The target was a GAF domain-containing protein from Pseudomonadota.

Target sequence: MPQNEAERIQVLHSLLMLDTPAETRFDNLTRVAATFFRVPIALVTLVDSRRQWFKSACGVPMGETPREVSFCGHAILQDDVMVVEDALDDQRFFDNPYVTGAPGVRFYAGAPLKVGTGAAVGTLCLIDCQPRRLQSFELEMLADLAKLVAVELQRAAPLQTGEAQRAP

Starting minibinder sequence: MKEVIKLEYQLYAIVQRMNDAAFELEKLEKKIKKDPKNKEYRKRFNEAMILLKELFLEFRAKFKEYREEVKKYEKKRRN

This is the structural model for those sequences.
Amino acid sequence: MPQNEAERIQVLHSLLMLDTPAETRFDNLTRVAATFFRVPIALVTLVDSRRQWFKSACGVPMGETPREVSFCGHAILQDDVMVVEDALDDQRFFDNPYVTGAPGVRFYAGAPLKVGTGAAVGTLCLIDCQPRRLQSFELEMLADLAKLVAVELQRAAPLQTGEAQRAP
Amino acid sequence: MKEVIKLEYQLYAIVQRMNDAAFELEKLEKKIKKDPKNKEYRKRFNEAMILLKELFLEFRAKFKEYREEVKKYEKKRRN
């Protein structure tokens, strides 16, 4: 597991993405994720020192939540996609306020967003209010989408789609 | 570097097509909710889901090419 939280936070802050307006390049990826995986909620989250901030949110309002109650705060501690098939059966989350109260979270899958030399600054995640299992190809898809999100986080401005269409 | 950028543009073209399919599915879901016995809406929904899955396979193949090209570029930069 990454042990240098201070370094992780420095990398996150260097991206200059916290507290910025919503951007289509991320919203397209959360929409694709929500639709392909058939979940009501997909997020691009950035995990700051005390909060989880939403760079993109599909199915819920933009905003933030405290880090200590976030699923993503746990997901960034591992290299692979973290899957919680049913939060009511998980010792970390069974009494979580988003599980016992609204929206009634049951399923979570979070793929870490690795930037720079491997700092996990946040997640691309899926949330459902029903228990769920993911097949291996679904895990691979989520991980690949997360890698693309990580590429965009490291880019100061989005690629120009008009220029892409005209380029050889 | 030029190849990496070209592959990125190709990836985002695929993502845009996936996003278009996702919008179509969203619209069809609303129509099915209002008229759940309409076989035409369900047929169109199934067709759009098939397209989205095909685009997913195309995305995965292109992303593999992208990753390999990025590795080559990073190697050249360090040497």

All structures and binding effects described here were predicted by computation, not measured.

The first variant carried Phe63→Thr in the binder's second helix, where the ring had rested against the target's Lys147 and Leu148. The substitution was predicted to neither help nor hurt binding. Threonine gave up that packing but hydrogen-bonded to the target's Asp144, perhaps a fair exchange. The starting design remained the incumbent, the best design so far.

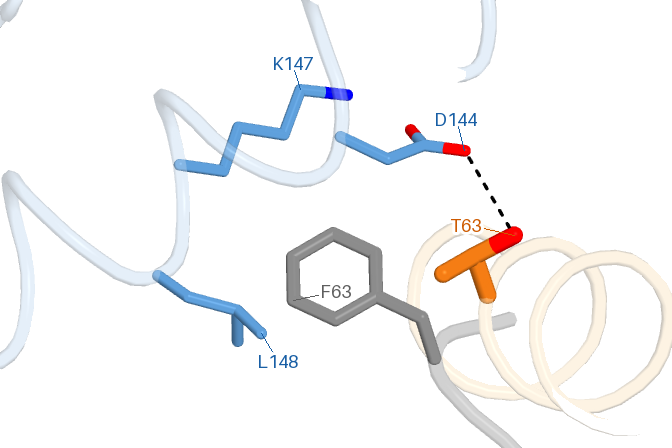
Phe63→Thr near the target's Asp144, Lys147 and Leu148, with the old side chain gray, the new one orange and target residues blue. These views use one predicted model apiece and draw its polar contacts as dashes; the text goes by what most predictions agree on, which may be fewer bonds.

Met18→Glu changed a first-helix residue that lay against the target's Val32. With it applied, predicted binding was reduced. Glutamate still reached Val32, but a carboxylate is costly to strip of water, and this nonpolar contact probably offered nothing in return. Methionine stayed.

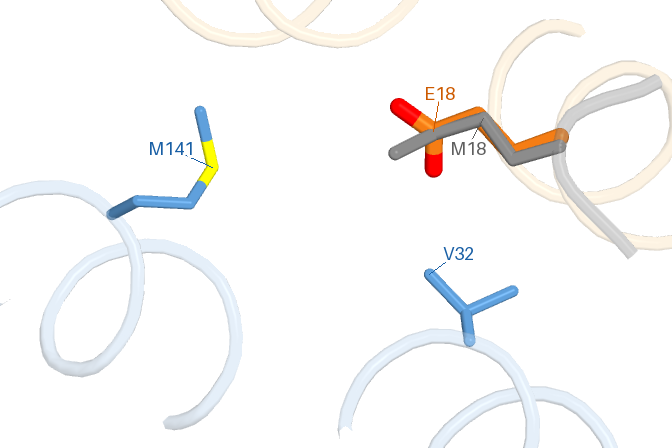
Met18→Glu with the target's Val32 and Met141.

Glu29→Tyr replaced a first-helix acid that formed a salt bridge with Arg38, in a target loop. Computed affinity went down. Tyrosine found no lasting partner, and the binder's Phe63 lost touch with the target's Leu148. This variant alone could not show whether the missing bridge was responsible.

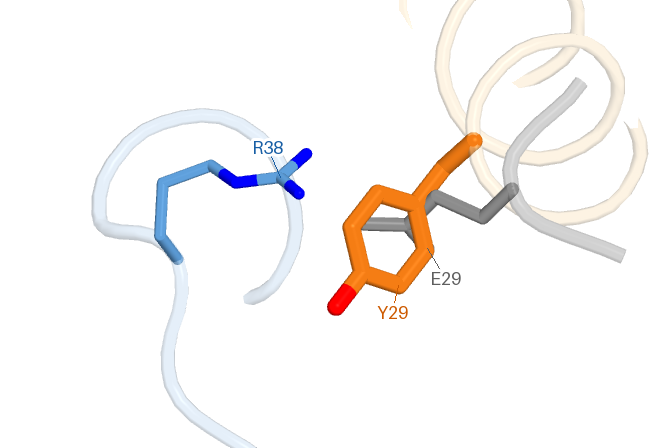
Glu29→Tyr with the target's Arg38.

The next variant paired Lys6→Ile with Ala22→Gln in the first helix. Lys6 had no regular contact with the target, whereas Ala22 sat against its Arg31 and Thr35. Interaction was predicted to be strongly disfavoured, and no bound arrangement could be modelled reliably. Crowding at position 22 was a plausible cause, though the pair did not isolate it.

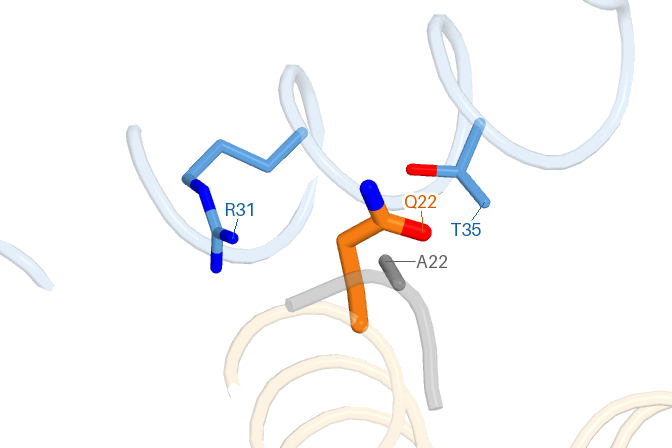
Ala22→Gln with the target's Arg31 and Thr35.

Glu29→Lys reversed the charge that paired with the target's Arg38. It made little difference to predicted binding, and the incumbent stood. Lysine made no sustained contact, so the salt bridge appeared dispensable, and its loss was unlikely to explain the tyrosine result.

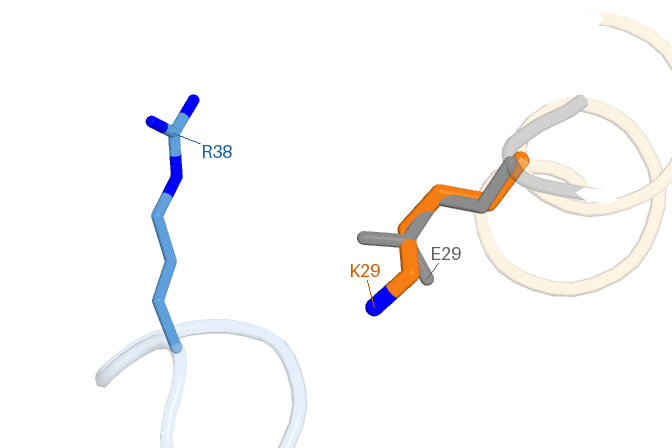
Glu29→Lys with the target's Arg38.

Glu29→Ile then came with Arg67→Lys, altering both Arg38's partner and a second-helix residue close to the target's similarly charged Lys147. Modelled binding was maintained. Isoleucine did not engage the target, while Lys67 bridged to Asp144 but remained near Lys147. The binder's Leu25 and Leu52 also lost their packing, so gains and losses may have cancelled. Neither substitution was kept.

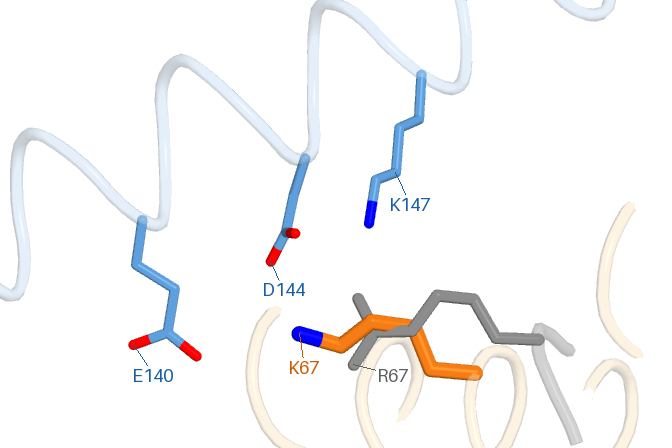
Arg67→Lys with the target's Glu140, Asp144 and Lys147.

Tyr9→Phe removed the hydroxyl from a first-helix ring that touched the target's Leu159. Predicted affinity held steady. Phenylalanine did not preserve the contact, suggesting that it had contributed little. The incumbent was unchanged.

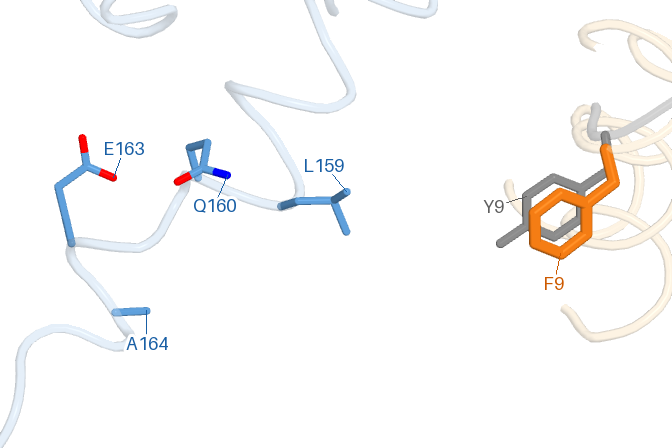
Tyr9→Phe with the target's Leu159 and Gln160.

Tyr12→Ser shortened a first-helix residue that packed against the target's Leu148, Glu152 and Leu159 and hydrogen-bonded to Glu152. Interaction was favoured in the prediction, and this variant became the incumbent. Serine retained only the Leu159 packing, and the binder's Glu29 lost its bridge to Arg38. The contacts did not explain the gain, a reminder that a well-connected residue need not be a helpful one.

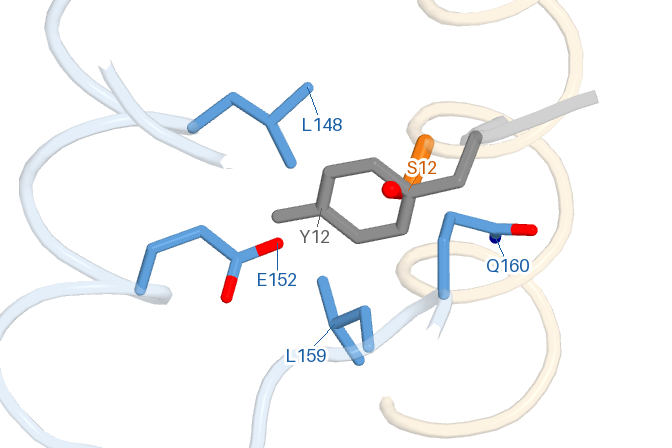
Tyr12→Ser with the target's Leu148, Glu152 and Leu159.

Glu26→Gln neutralized a first-helix residue that only grazed the target's Arg31. It helped predicted binding and was carried forward. Glutamine packed against Arg31, while the binder's Ala22 reached Val32 and its Arg60 bridged to Asp144, although Ser12 and Val15 lost some packing. A neutral amide may have settled against the target more easily than an acid without a firm salt bridge.

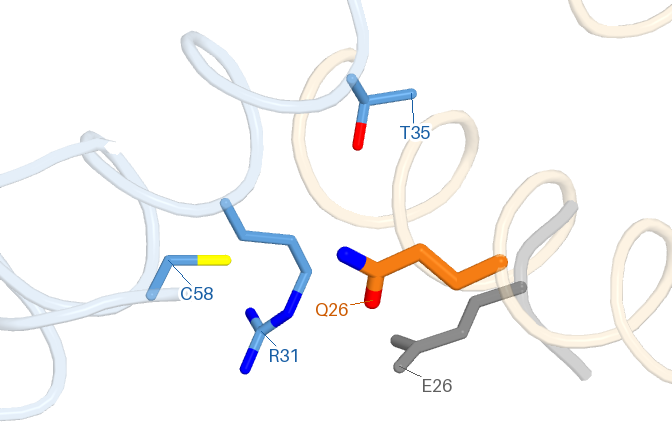
Glu26→Gln with the target's Arg31, Thr35 and Cys58.

Ala22→Gln was next tested alone, with the alanine now nestled against the target's Arg31, Val32 and Thr35. Predicted binding was sharply reduced, and again no trustworthy complex emerged. This substitution was therefore sufficient for a large loss. A methyl group lets helices approach closely, and there was probably no room for glutamine.

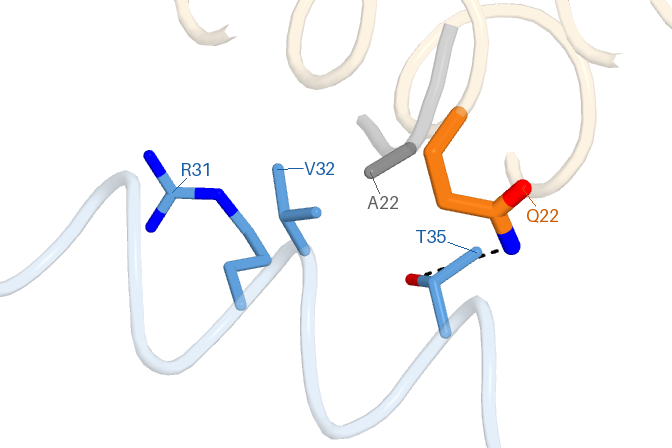
Ala22→Gln with the target's Arg31, Val32 and Thr35.

Phe23→Lys and Tyr66→His were made together. Phe23, in the first helix, lay against the target's Arg31, and Tyr66, in the second, brushed Val151 and Leu159. Computed affinity fell, and both were discarded. Lysine still packed on Arg31 but put positive charge beside it, while histidine made no consistent contact. Repulsion was a reasonable suspect, but either substitution could have contributed.

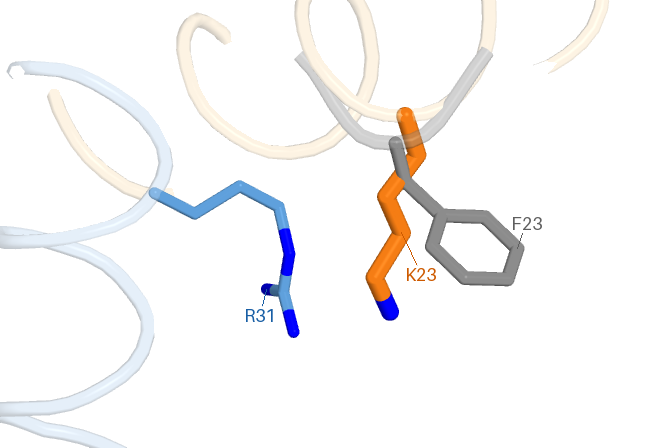
Phe23→Lys with the target's Arg31.

Asn19→Asp was combined with Met49→Tyr. Asn19, in the first helix, hydrogen-bonded to the target's Asn28 and Arg31, and Met49, in the second, scarcely reached Thr35 and Arg38. The model favoured this variant, which became the incumbent. Aspartate traded those hydrogen bonds for a salt bridge with Arg31 and still packed on Asn28. Tyrosine lay against Phe36 and Arg38 and hydrogen-bonded to the Phe36 backbone. Both the charge pairing and the fuller packing looked useful, but their shares could not be separated.

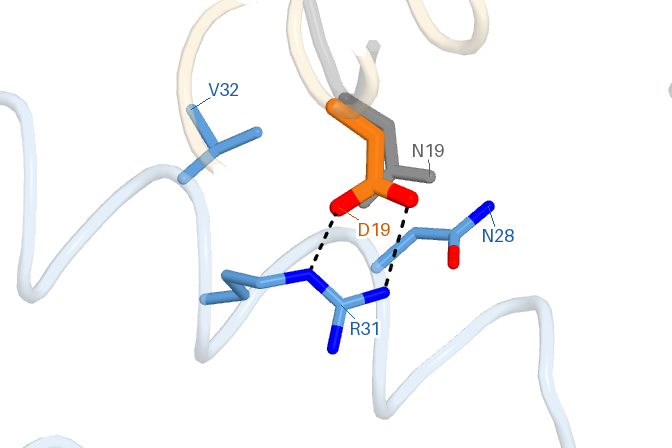
Asn19→Asp with the target's Asn28, Arg31 and Val32.

Ile5→Glu and Glu8→Tyr altered the start of the first helix. Ile5 had no stable partner, while Glu8 bridged to the target's Arg155 and touched Leu159. Together they helped predicted binding, and both entered the incumbent. Glu5 took over the bridge, and Tyr8 packed against Glu152 and Arg155 and hydrogen-bonded to Glu152. The pair probably worked by preserving the charge pairing while adding an aromatic surface, though neither was tested alone.

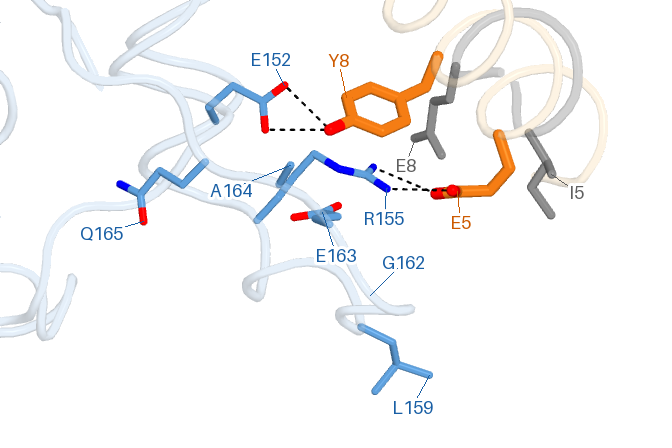
Glu8→Tyr and Ile5→Glu with the target's Glu152, Arg155 and Leu159.

Ser12→Arg and Arg77→Leu changed one residue in each helix, neither then in steady contact with the target. Predicted binding was about the same, so the incumbent stayed. Arg12 bridged to the target's Glu152 and hydrogen-bonded to Asn28 and the Arg25 backbone, while Leu77 remained unengaged. Position 12 evidently could hold a long side chain, but the cost of ordering and desolvating arginine may have offset its new bonds.

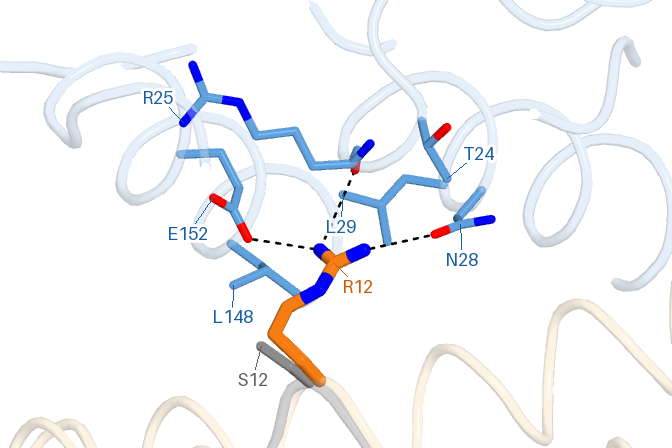
Ser12→Arg with the target's Arg25, Asn28 and Glu152.

Tyr8→Ile and Ala22→Val replaced the binder's ring against Glu152 and Arg155 and its methyl group against Arg31, Val32 and Thr35. Computed affinity dropped steeply, and the variant was rejected. Ile8 packed on Val151 and Arg155 but lost the Glu152 hydrogen bond. Val22 no longer touched Arg31, and the binder's Phe23, Leu25 and Gln26 lost packing too. This suggested that valine pushed the helices apart, consistent with the glutamine result, although Ile8 may have shared the blame.

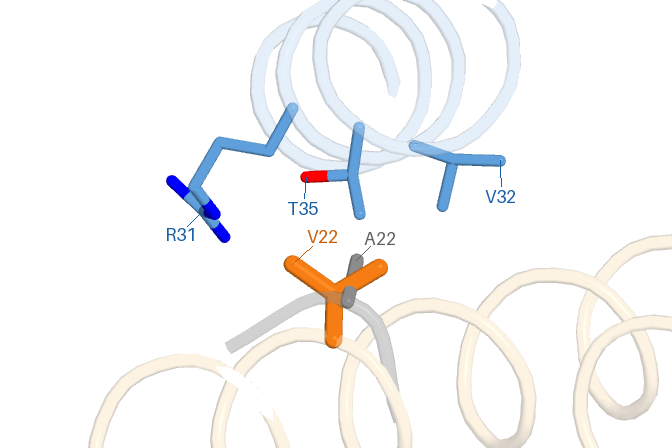
Ala22→Val with the target's Arg31, Val32 and Thr35.

The best design overall carried Ile5→Glu, Glu8→Tyr, Tyr12→Ser, Asn19→Asp, Glu26→Gln and Met49→Tyr. It was predicted to bind far better than the starting design, with a confidently modelled interface.

Final sequence: MKEVEKLYYQLSAIVQRMDDAAFELQKLEKKIKKDPKNKEYRKRFNEAYILLKELFLEFRAKFKEYREEVKKYEKKRRN

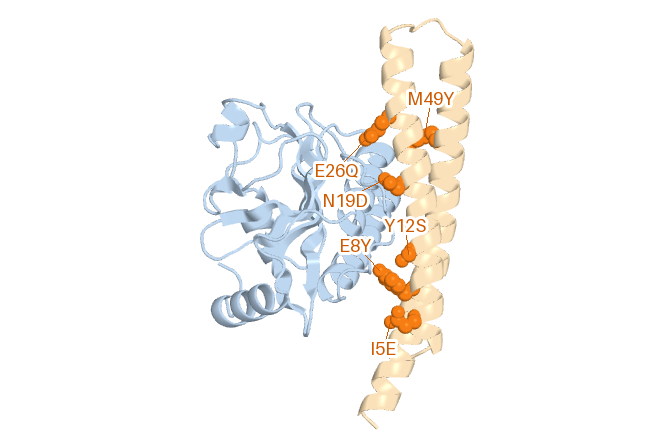
The final complex, with the target pale blue, the binder pale orange and side chains that differ from the start shown as orange spheres.

Against this target, the predictions favoured close helix packing, with alanine at binder position 22, methionine rather than an acid at 18, and neutral glutamine at 26. As pairs, they favoured Asp19 facing the target's Arg31 with Tyr49 on its Phe36, and Glu5 with Tyr8 around its Arg155 and Glu152. The binder's Leu52, Phe56 and Phe59 covered the target's nonpolar Phe36, Met141, Leu145 and Leu148, and Arg60 paired with Glu140 and Asp144, but these positions were never varied. Serine sufficed at binder position 12, and positions 9 and 63 tolerated the substitutions tried. The predictions argued most strongly against enlarging Ala22, also against tyrosine at 12 or 29, and more tentatively against replacing Phe23 with a positive charge beside the target's Arg31.